Designing a minibinder against BamA

The target is the outer membrane protein assembly factor BamA from Bacteroidota.

Target sequence: MFNLLYDTRNAVYYPTTGEKINLSLTSYPAWFGNAAAANSISLEYDKYIPTRANNDVIAARFLGKFGLGNIAFEQQVTLGGRDIRGYSEGKYRGDGLMDVQGEYRFNFNKRMGLVGFAGLATIYGSDTPSFNWKLYPGAGAGYRYNPFKTSKFNVGVDGALGKGDYGIYFRIGEAF

Starting binder sequence: DELKIIIVYIILLIAVRAAKHHHVHMDFDPSLFSKKQKKILLKLGKKMLKKTSGKGSYVIRDFIRKLKEVLKND

Modelled complex:
């Protein structure tokens, strides 16, 4: 496994500026239940843009997970985890996925806020012989509460809708 | 810092109860916690899993899995 991290975010607990890039490579030898060797590449890009004086933020994420070689069922990527909200994890599978997400984070005061988010994901390599990328939109909203006075340590709950699916997310920290 | 652990515990309990009726996820940012705190959370998750049967146990199992992965890389 190889990992490369570039992180210029201004904070861990509630980034308002900067970016994060994470590139990972993972190999799966054929002996571990694969018919042949397989590799996985993961790329994550997060960007944070401050919008107003109340620590309001536009956050965006690109996430790519790419399976190379003969991907076994348990090695397939699944929709519904960290990539997009609104889908049950494991319902849609493939050799790879890409997604983009945007989230606007509003703060009423130091304790309470709301978020609105939307994203679009695509999966390849499911049951088609070509690169035939299906689109999976997701959108939702959430509430954030900071129980501390000296740091922005949010807890929250999100509700999200996808194509024929939904999710409820109890959260410590931010979605990304 | 002890308060963060209590907050995670409470949120996890709420998520497990909600999972009886809905498709629920419990997400947390492990970078908000020290290695010692993550080990405490893992031990807590394992204790909760022993006491939880039926629907909702998947939330705890996923919580434990994520913690193990993070701690393995620390």
């Amino acid at each position: 496994m190889f990992n490369l991290l570039y992180d210029t975010r201004n904070a861990v607990y509630y980034p308002t500026t900067g970016e994060k890039i994470n590139l990972s490579l993972t190999s799966y030898p054929a002996w571990f239940g694969n018919a042949a060797a397989a590799n996985s590449i993961s790329l994550e890009y997060d960007k944070y843009i401050p919008t107003r004086a109340n620590n309001d933020v536009i956050a965006a994420r690109f996430l790519g997970k790419f399976g190379l070689g003969n991907i076994a069922f348990e090695q397939q990527v699944t929709l519904g985890g960290r990539d997009i909200r609104g889908y049950s994890e494991g319902k849609y599978r493939g050799d790879g996925l890409m997604d983009v997400q945007g989230e606007y984070r509003f703060n009423f005061n130091k304790r309470m806020g709301l978020v609105g988010f939307a994203g679009l994901a695509t999966i390849y390599g499911s049951d088609t012989p070509s690169f035939n990328w299906k689109l999976y939109p997701g959108a939702g909203a959430g509430y954030r509460y900071n129980p501390f006075k000296t740091s922005k340590f949010n807890v929250g709950v999100d509700g999200a809708l996808g194509k024929g699916d939904y999710g409820i997310y109890f959260r410590i920290g931010e979605a990304f | 810092d002890e308060l963060k652990i209590i907050i995670v515990y409470i949120i996890l309990l709420i998520a497990v109860r909600a999972a009886k009726h809905h498709h629920v996820h419990m997400d947390f940012d492990p970078s908000l916690f020290s290695k010692k705190q993550k080990k405490i959370l893992l031990k807590l998750g394992k204790k909760m899993l022993k006491k939880t049967s039926g629907k909702g146990s998947y939330v705890i199992r996923d919580f434990i899995r994520k913690l193990k992965e993070v701690l393995k890389n620390d």

Every structure and binding outcome described here is a computed prediction, not a measurement.

The first mutant carries V8A and I60V, and is predicted to improve binding. Val8, in the binder's first helix, rests against the target's Ile172, which the shorter alanine hardly reaches. Position 60, in the third helix, has no lasting target contact with either side chain. Elsewhere, the binder's loop residue His23 gains hydrogen bonds to the target's Asp165 and Tyr166, so the benefit may come indirectly, from a shift in how the binder sits. This mutant becomes the incumbent, the best design so far and the base for further mutations.

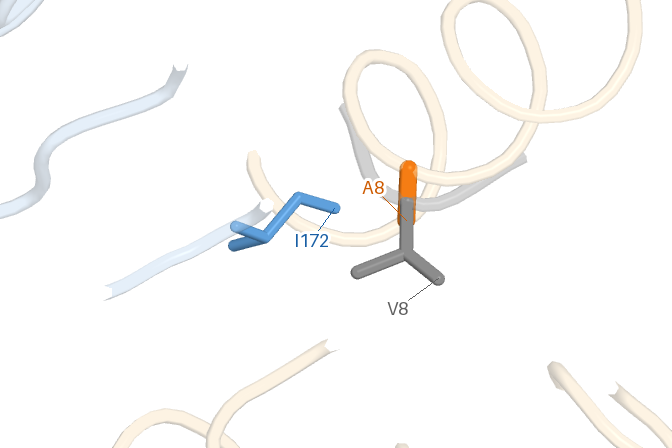
V8A near the target's Ile172, with the old side chain in gray, the new one in orange and target residues in blue. Dashes in these pictures mark polar contacts in a single prediction; a bond that most other predictions lack is treated as absent in the text.

H23V with F33Y is predicted to be neutral, and the incumbent stays. Valine at binder position 23 loses the histidine's side-chain hydrogen bonds to the target's Asp165 and Tyr166, but keeps its backbone bonds to Tyr166 and Ile168. Tyr33, in a binder loop, covers the target's Phe153 and Ile172 as phenylalanine does. Unless the mutations offset each other, the histidine's side-chain bonds seem dispensable.

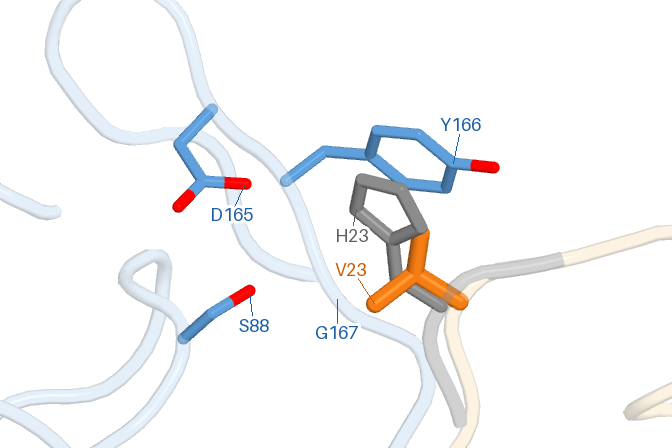
H23V with the target's Ser88, Asp165, Tyr166 and Gly167.

The mutant with D29E and L32I comes out behind in the prediction. In the binder's strand, Glu29 retains the backbone hydrogen bond to the target's Ile172 and also reaches Tyr13. In the following loop, Ile32 meets the same target residues as leucine: Tyr13, Phe153 and Ile172. The contacts do not explain the setback, and neither mutation is kept.

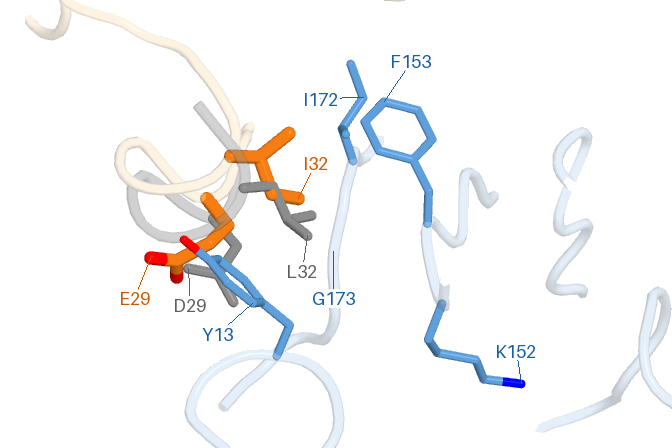
L32I and D29E with the target's Tyr13, Phe153 and Ile172.

K4Y and I14Q, both in the first helix, are together predicted to impair binding. The binder's Lys4 lies against the target's Phe148 and Phe153, whereas tyrosine trades Phe153 for Tyr13. Gln14 still meets the target's Phe170, but offers a polar amide where isoleucine offers hydrocarbon, plausibly a poorer match. The binder's His23 also loses its hydrogen bonds to Asp165 and Tyr166. The incumbent stands.

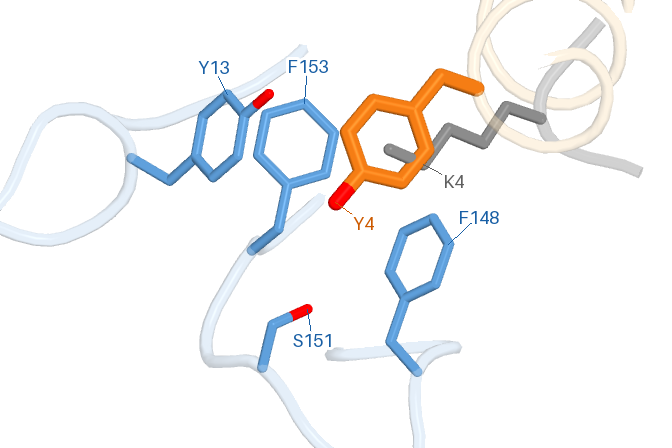
K4Y with the target's Tyr13, Phe148 and Phe153.

Combining K4W with D29M is predicted to be strongly deleterious. Trp4 keeps the lysine's target partners and adds Ile172, while Met29 keeps its backbone bond and adds the target's Gly173 and Glu174. However, the binder's Ile7 loses the target's Pro147 and Phe148, and its Met26 loses Phe170. The new side chains may make their contacts at the cost of displacing established ones, and both are discarded.

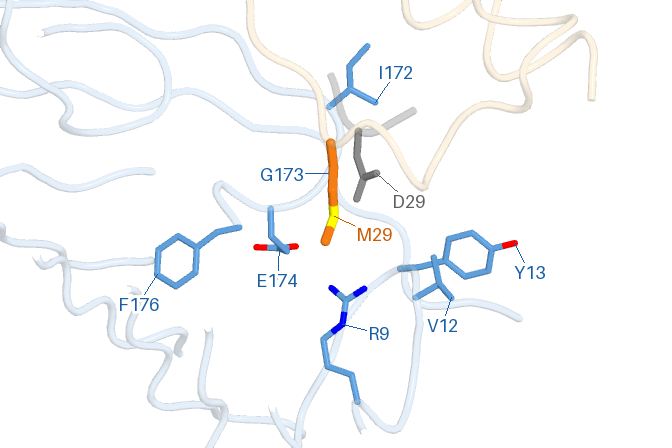
D29M with the target's Ile172, Gly173 and Glu174.

The next mutant, A18V with V24A, comes out ahead in the prediction. Position 18 in the binder's first helix and position 24 in its strand both face the target's Phe170. Val18 maintains that contact with a larger side chain, while Ala24 withdraws, only grazing Ile168 and Phe170. Moving bulk from strand to helix may let the helix settle more closely: the binder's Ile7 now reaches the target's Phe153, and its Ile11 reaches Val155 and Phe170. Both mutations pass into the new incumbent.

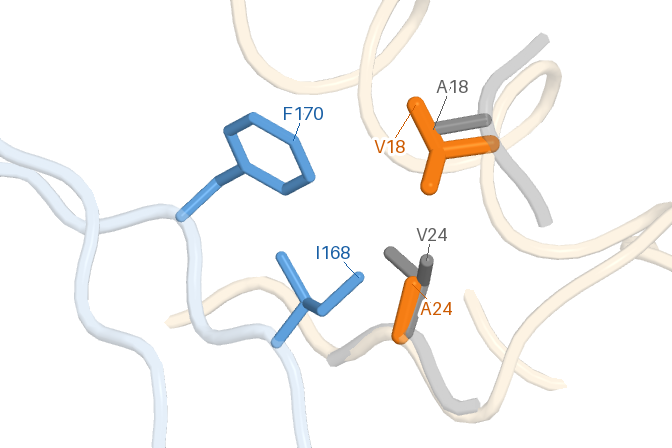
A18V and V24A with the target's Ile168 and Phe170.

For L3W with H25W, the predicted effect is neutral. Near the start of the first helix, Trp3 leans on the target's Phe148 just as leucine does. In the strand, Trp25 preserves the histidine's backbone bonds to the target's Ile168 and Phe170 and its contact with Tyr169, and extends to Glu89. Both sites appear to have room for a large ring without profiting from it, so the incumbent is retained.

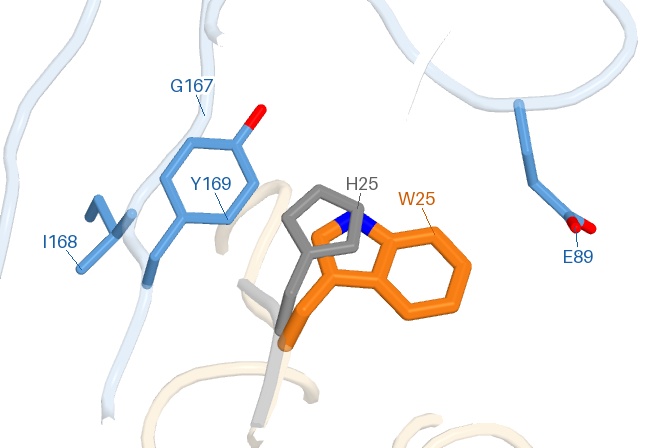
H25W with the target's Glu89, Ile168 and Tyr169.

A24V paired with L32I is predicted to impair binding severely and is not kept. Val24 regains its contact with the target's Phe170, and Ile32 keeps the leucine's partners, but the binder's His23 loses a backbone hydrogen bond to the target's Tyr166. With valine now at position 18, a second valine may crowd Phe170, although L32I could share the blame.

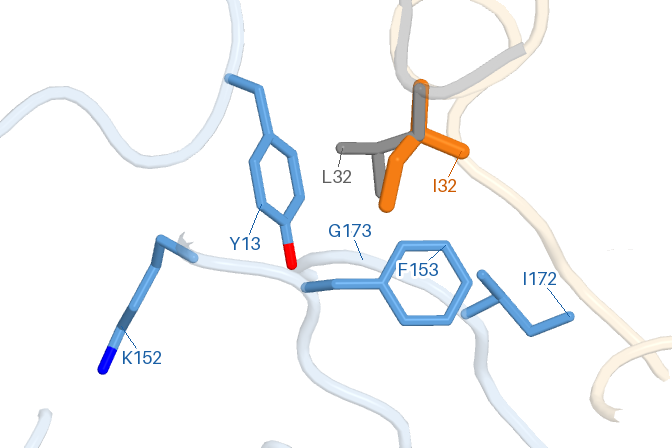
L32I with the target's Tyr13, Phe153 and Ile172.

L3I with R65I leaves predicted binding essentially unchanged. Ile3 takes over the leucine's contact with the target's Phe148. Arg65, in the binder's third helix, only brushes the target's Glu89, and isoleucine has no persistent contact there. This marginal meeting of opposite charges apparently contributes little. The incumbent remains.

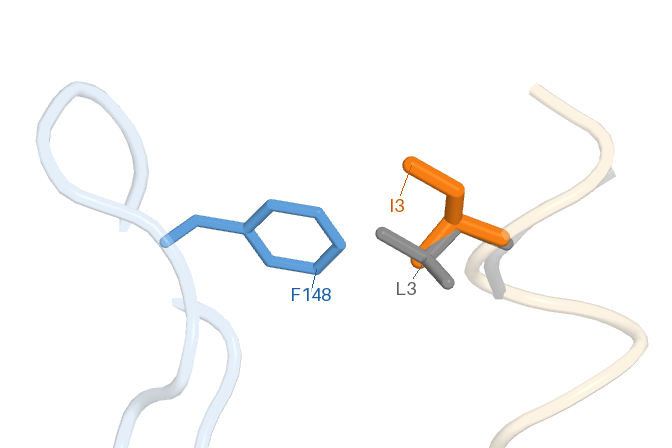
L3I beside the target's Phe148.

The mutant bearing K4F and M26W falls far behind in the prediction. Phe4 touches the target's Phe148, Phe153 and Ile172, but the binder's neighboring Ile7 loses both phenylalanines. In the strand, Trp26 meets the target's Ile172 in place of the methionine's partner, Phe170. The binder's His22 also loses a hydrogen bond to the target's Tyr166. Rigid rings may fit these sites less well than flexible lysine and methionine, which are retained.

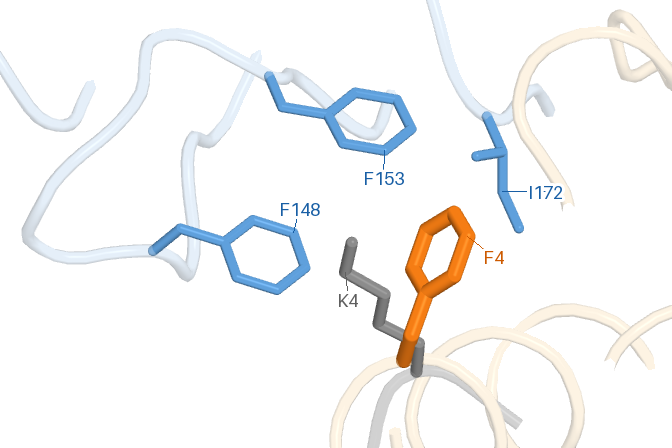
K4F with the target's Phe148, Phe153 and Ile172.

D27N together with L32I is predicted to be deleterious. Asn27 preserves the binder strand's backbone bonds to the target's Phe170 and Ile172, but removes a negative charge near Arg171, the aspartate's salt-bridge partner in the starting design. Ile32 keeps its usual partners, while the binder's Phe33 loses the target's Phe153 and its His22 loses the bond to Tyr166. Either mutation could be responsible, and neither is adopted.

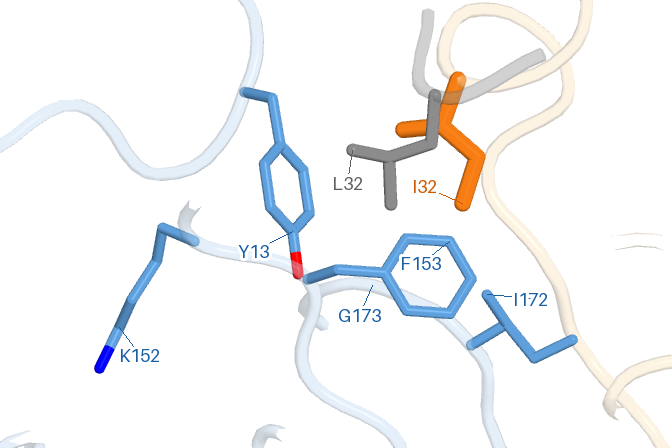
L32I among the target's Tyr13, Phe153 and Ile172.

Introducing L3R and N73H is predicted to be beneficial. Arg3 lies against the target's Phe148 as leucine does, and its guanidinium group could interact favorably with an aromatic ring. Position 73, at the end of the third helix, stays clear of the target. A potentially repulsive approach between the binder's Asp62 and the target's Glu89 also disappears, though it did so in the unsuccessful D29E and L32I mutant too. The source of the gain is therefore uncertain. This mutant becomes the incumbent.

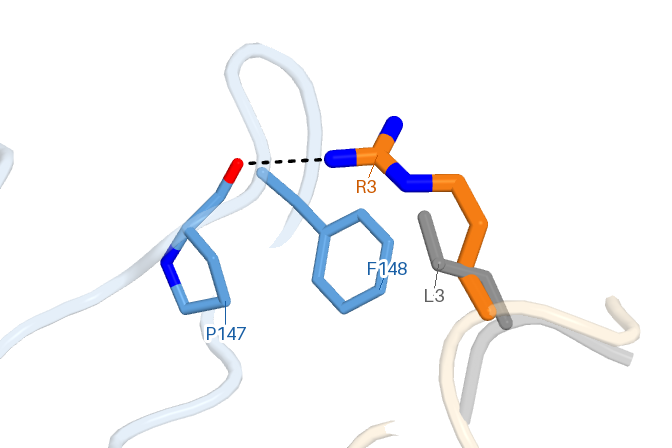
L3R with the target's Pro147 and Phe148.

A15R with D27S is predicted to be highly deleterious. Ala15, in the binder's first helix, sits against the target's Phe170, whereas arginine scarcely contacts it, perhaps because the long, charged chain cannot fit there. Ser27 keeps the backbone bonds and forms a hydrogen bond to the target's Arg171, but the binder's His22 loses its hold on Tyr166 and Ile168. The incumbent is unchanged.

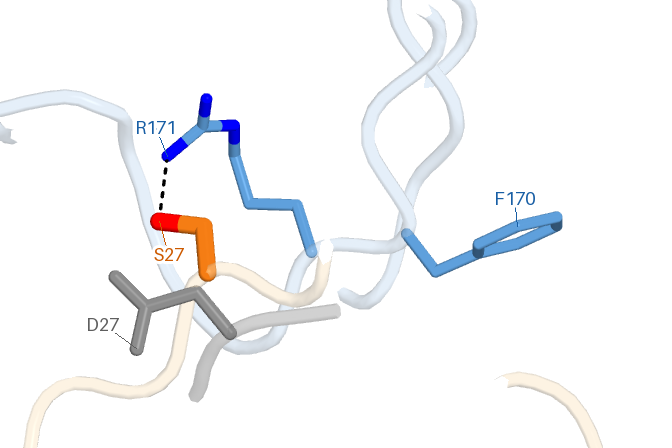
D27S with the target's Phe170 and Arg171.

V18W and A24L together come out well behind in the prediction. Trp18 forfeits the valine's contact with the target's Phe170 and finds no stable replacement. Leu24 reaches the target's Ile168, but the binder's His22 again comes away from Tyr166 and Ile168. The space between the binder's helix and strand seems too tight for this much bulk, and the pair is dropped.

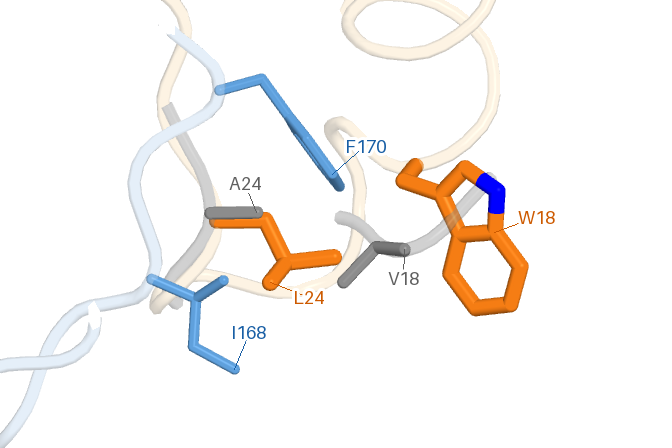
A24L and V18W with the target's Ile168 and Phe170.

Pairing A15G with L32I is predicted to impair binding. Glycine removes the methyl group that meets the target's Phe170, and also tends to destabilize helices. Ile32 adds a backbone hydrogen bond to the target's Tyr13, but the binder's Phe33 again loses Phe153. Every mutant containing L32I falls behind, which casts suspicion on isoleucine's branch close to the backbone, although the mutation is never tested alone. The incumbent holds.

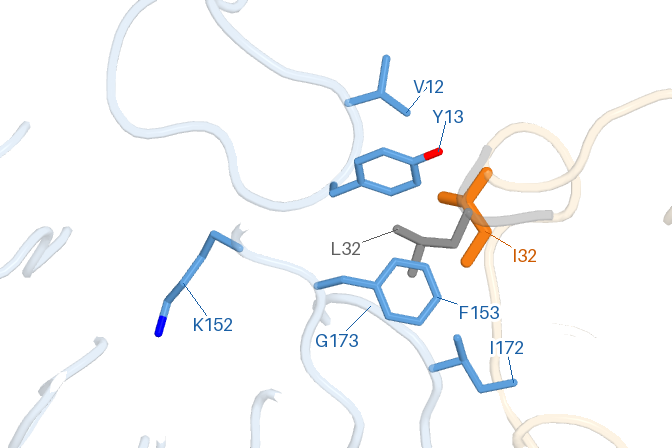
L32I with the target's Val12, Tyr13, Phe153 and Ile172.

The best design overall carries L3R, V8A, A18V, V24A, I60V and N73H. It comes out far ahead of the starting binder in the prediction, and its interface is modelled with confidence.

Final binder sequence: DERKIIIAYIILLIAVRVAKHHHAHMDFDPSLFSKKQKKILLKLGKKMLKKTSGKGSYVVRDFIRKLKEVLKHD

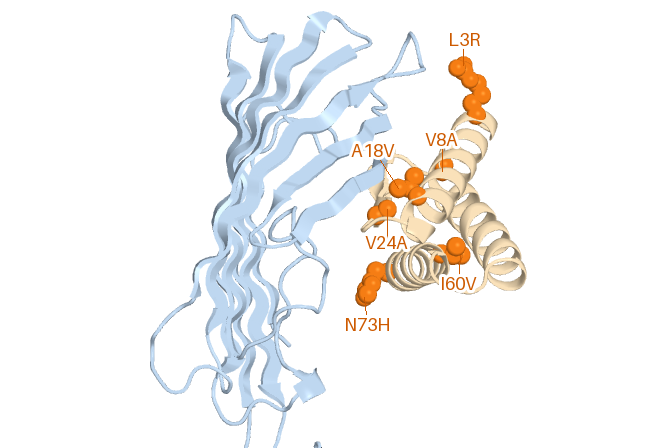
The final complex, with the target in pale blue, the binder in pale orange and the side chains that differ from the start as orange spheres.

The predictions favor a binder that pairs with the target's strand through backbone hydrogen bonds, from binder residues 23, 25, 27 and 29 to the target's Ile168, Phe170 and Ile172. These bonds survive side-chain changes, and position 25 accepts histidine or tryptophan, but no mutant replacing Asp27 or Asp29 does as well as its parent. Just before the strand, the binder's His22 and His23 hold the target's Tyr166, with valine tolerated at 23.

Around the target's Phe170, the predictions favor nonpolar side chains of carefully matched size: the binder's Ile11, Ile14, Ala15, Val18 and Met26, with a small alanine at 24. The target's loop residues Phe148 and Phe153 are best served by the binder's Lys4 and Ile7, alongside a tolerant position 3 that holds arginine in the best design. The binder's Leu32 and an aromatic residue at 33 cover the target's Phe153 and Ile172.

Since the mutations come in pairs, individual warnings remain inferences. The predictions argue against aromatic rings at binder position 4, glutamine at 14, glycine or arginine at 15, tryptophan at 18 or 26, enlarging Ala24 beside Val18, and isoleucine at 32. Above all, they disfavor bulk that gains a local contact while loosening the surrounding interface.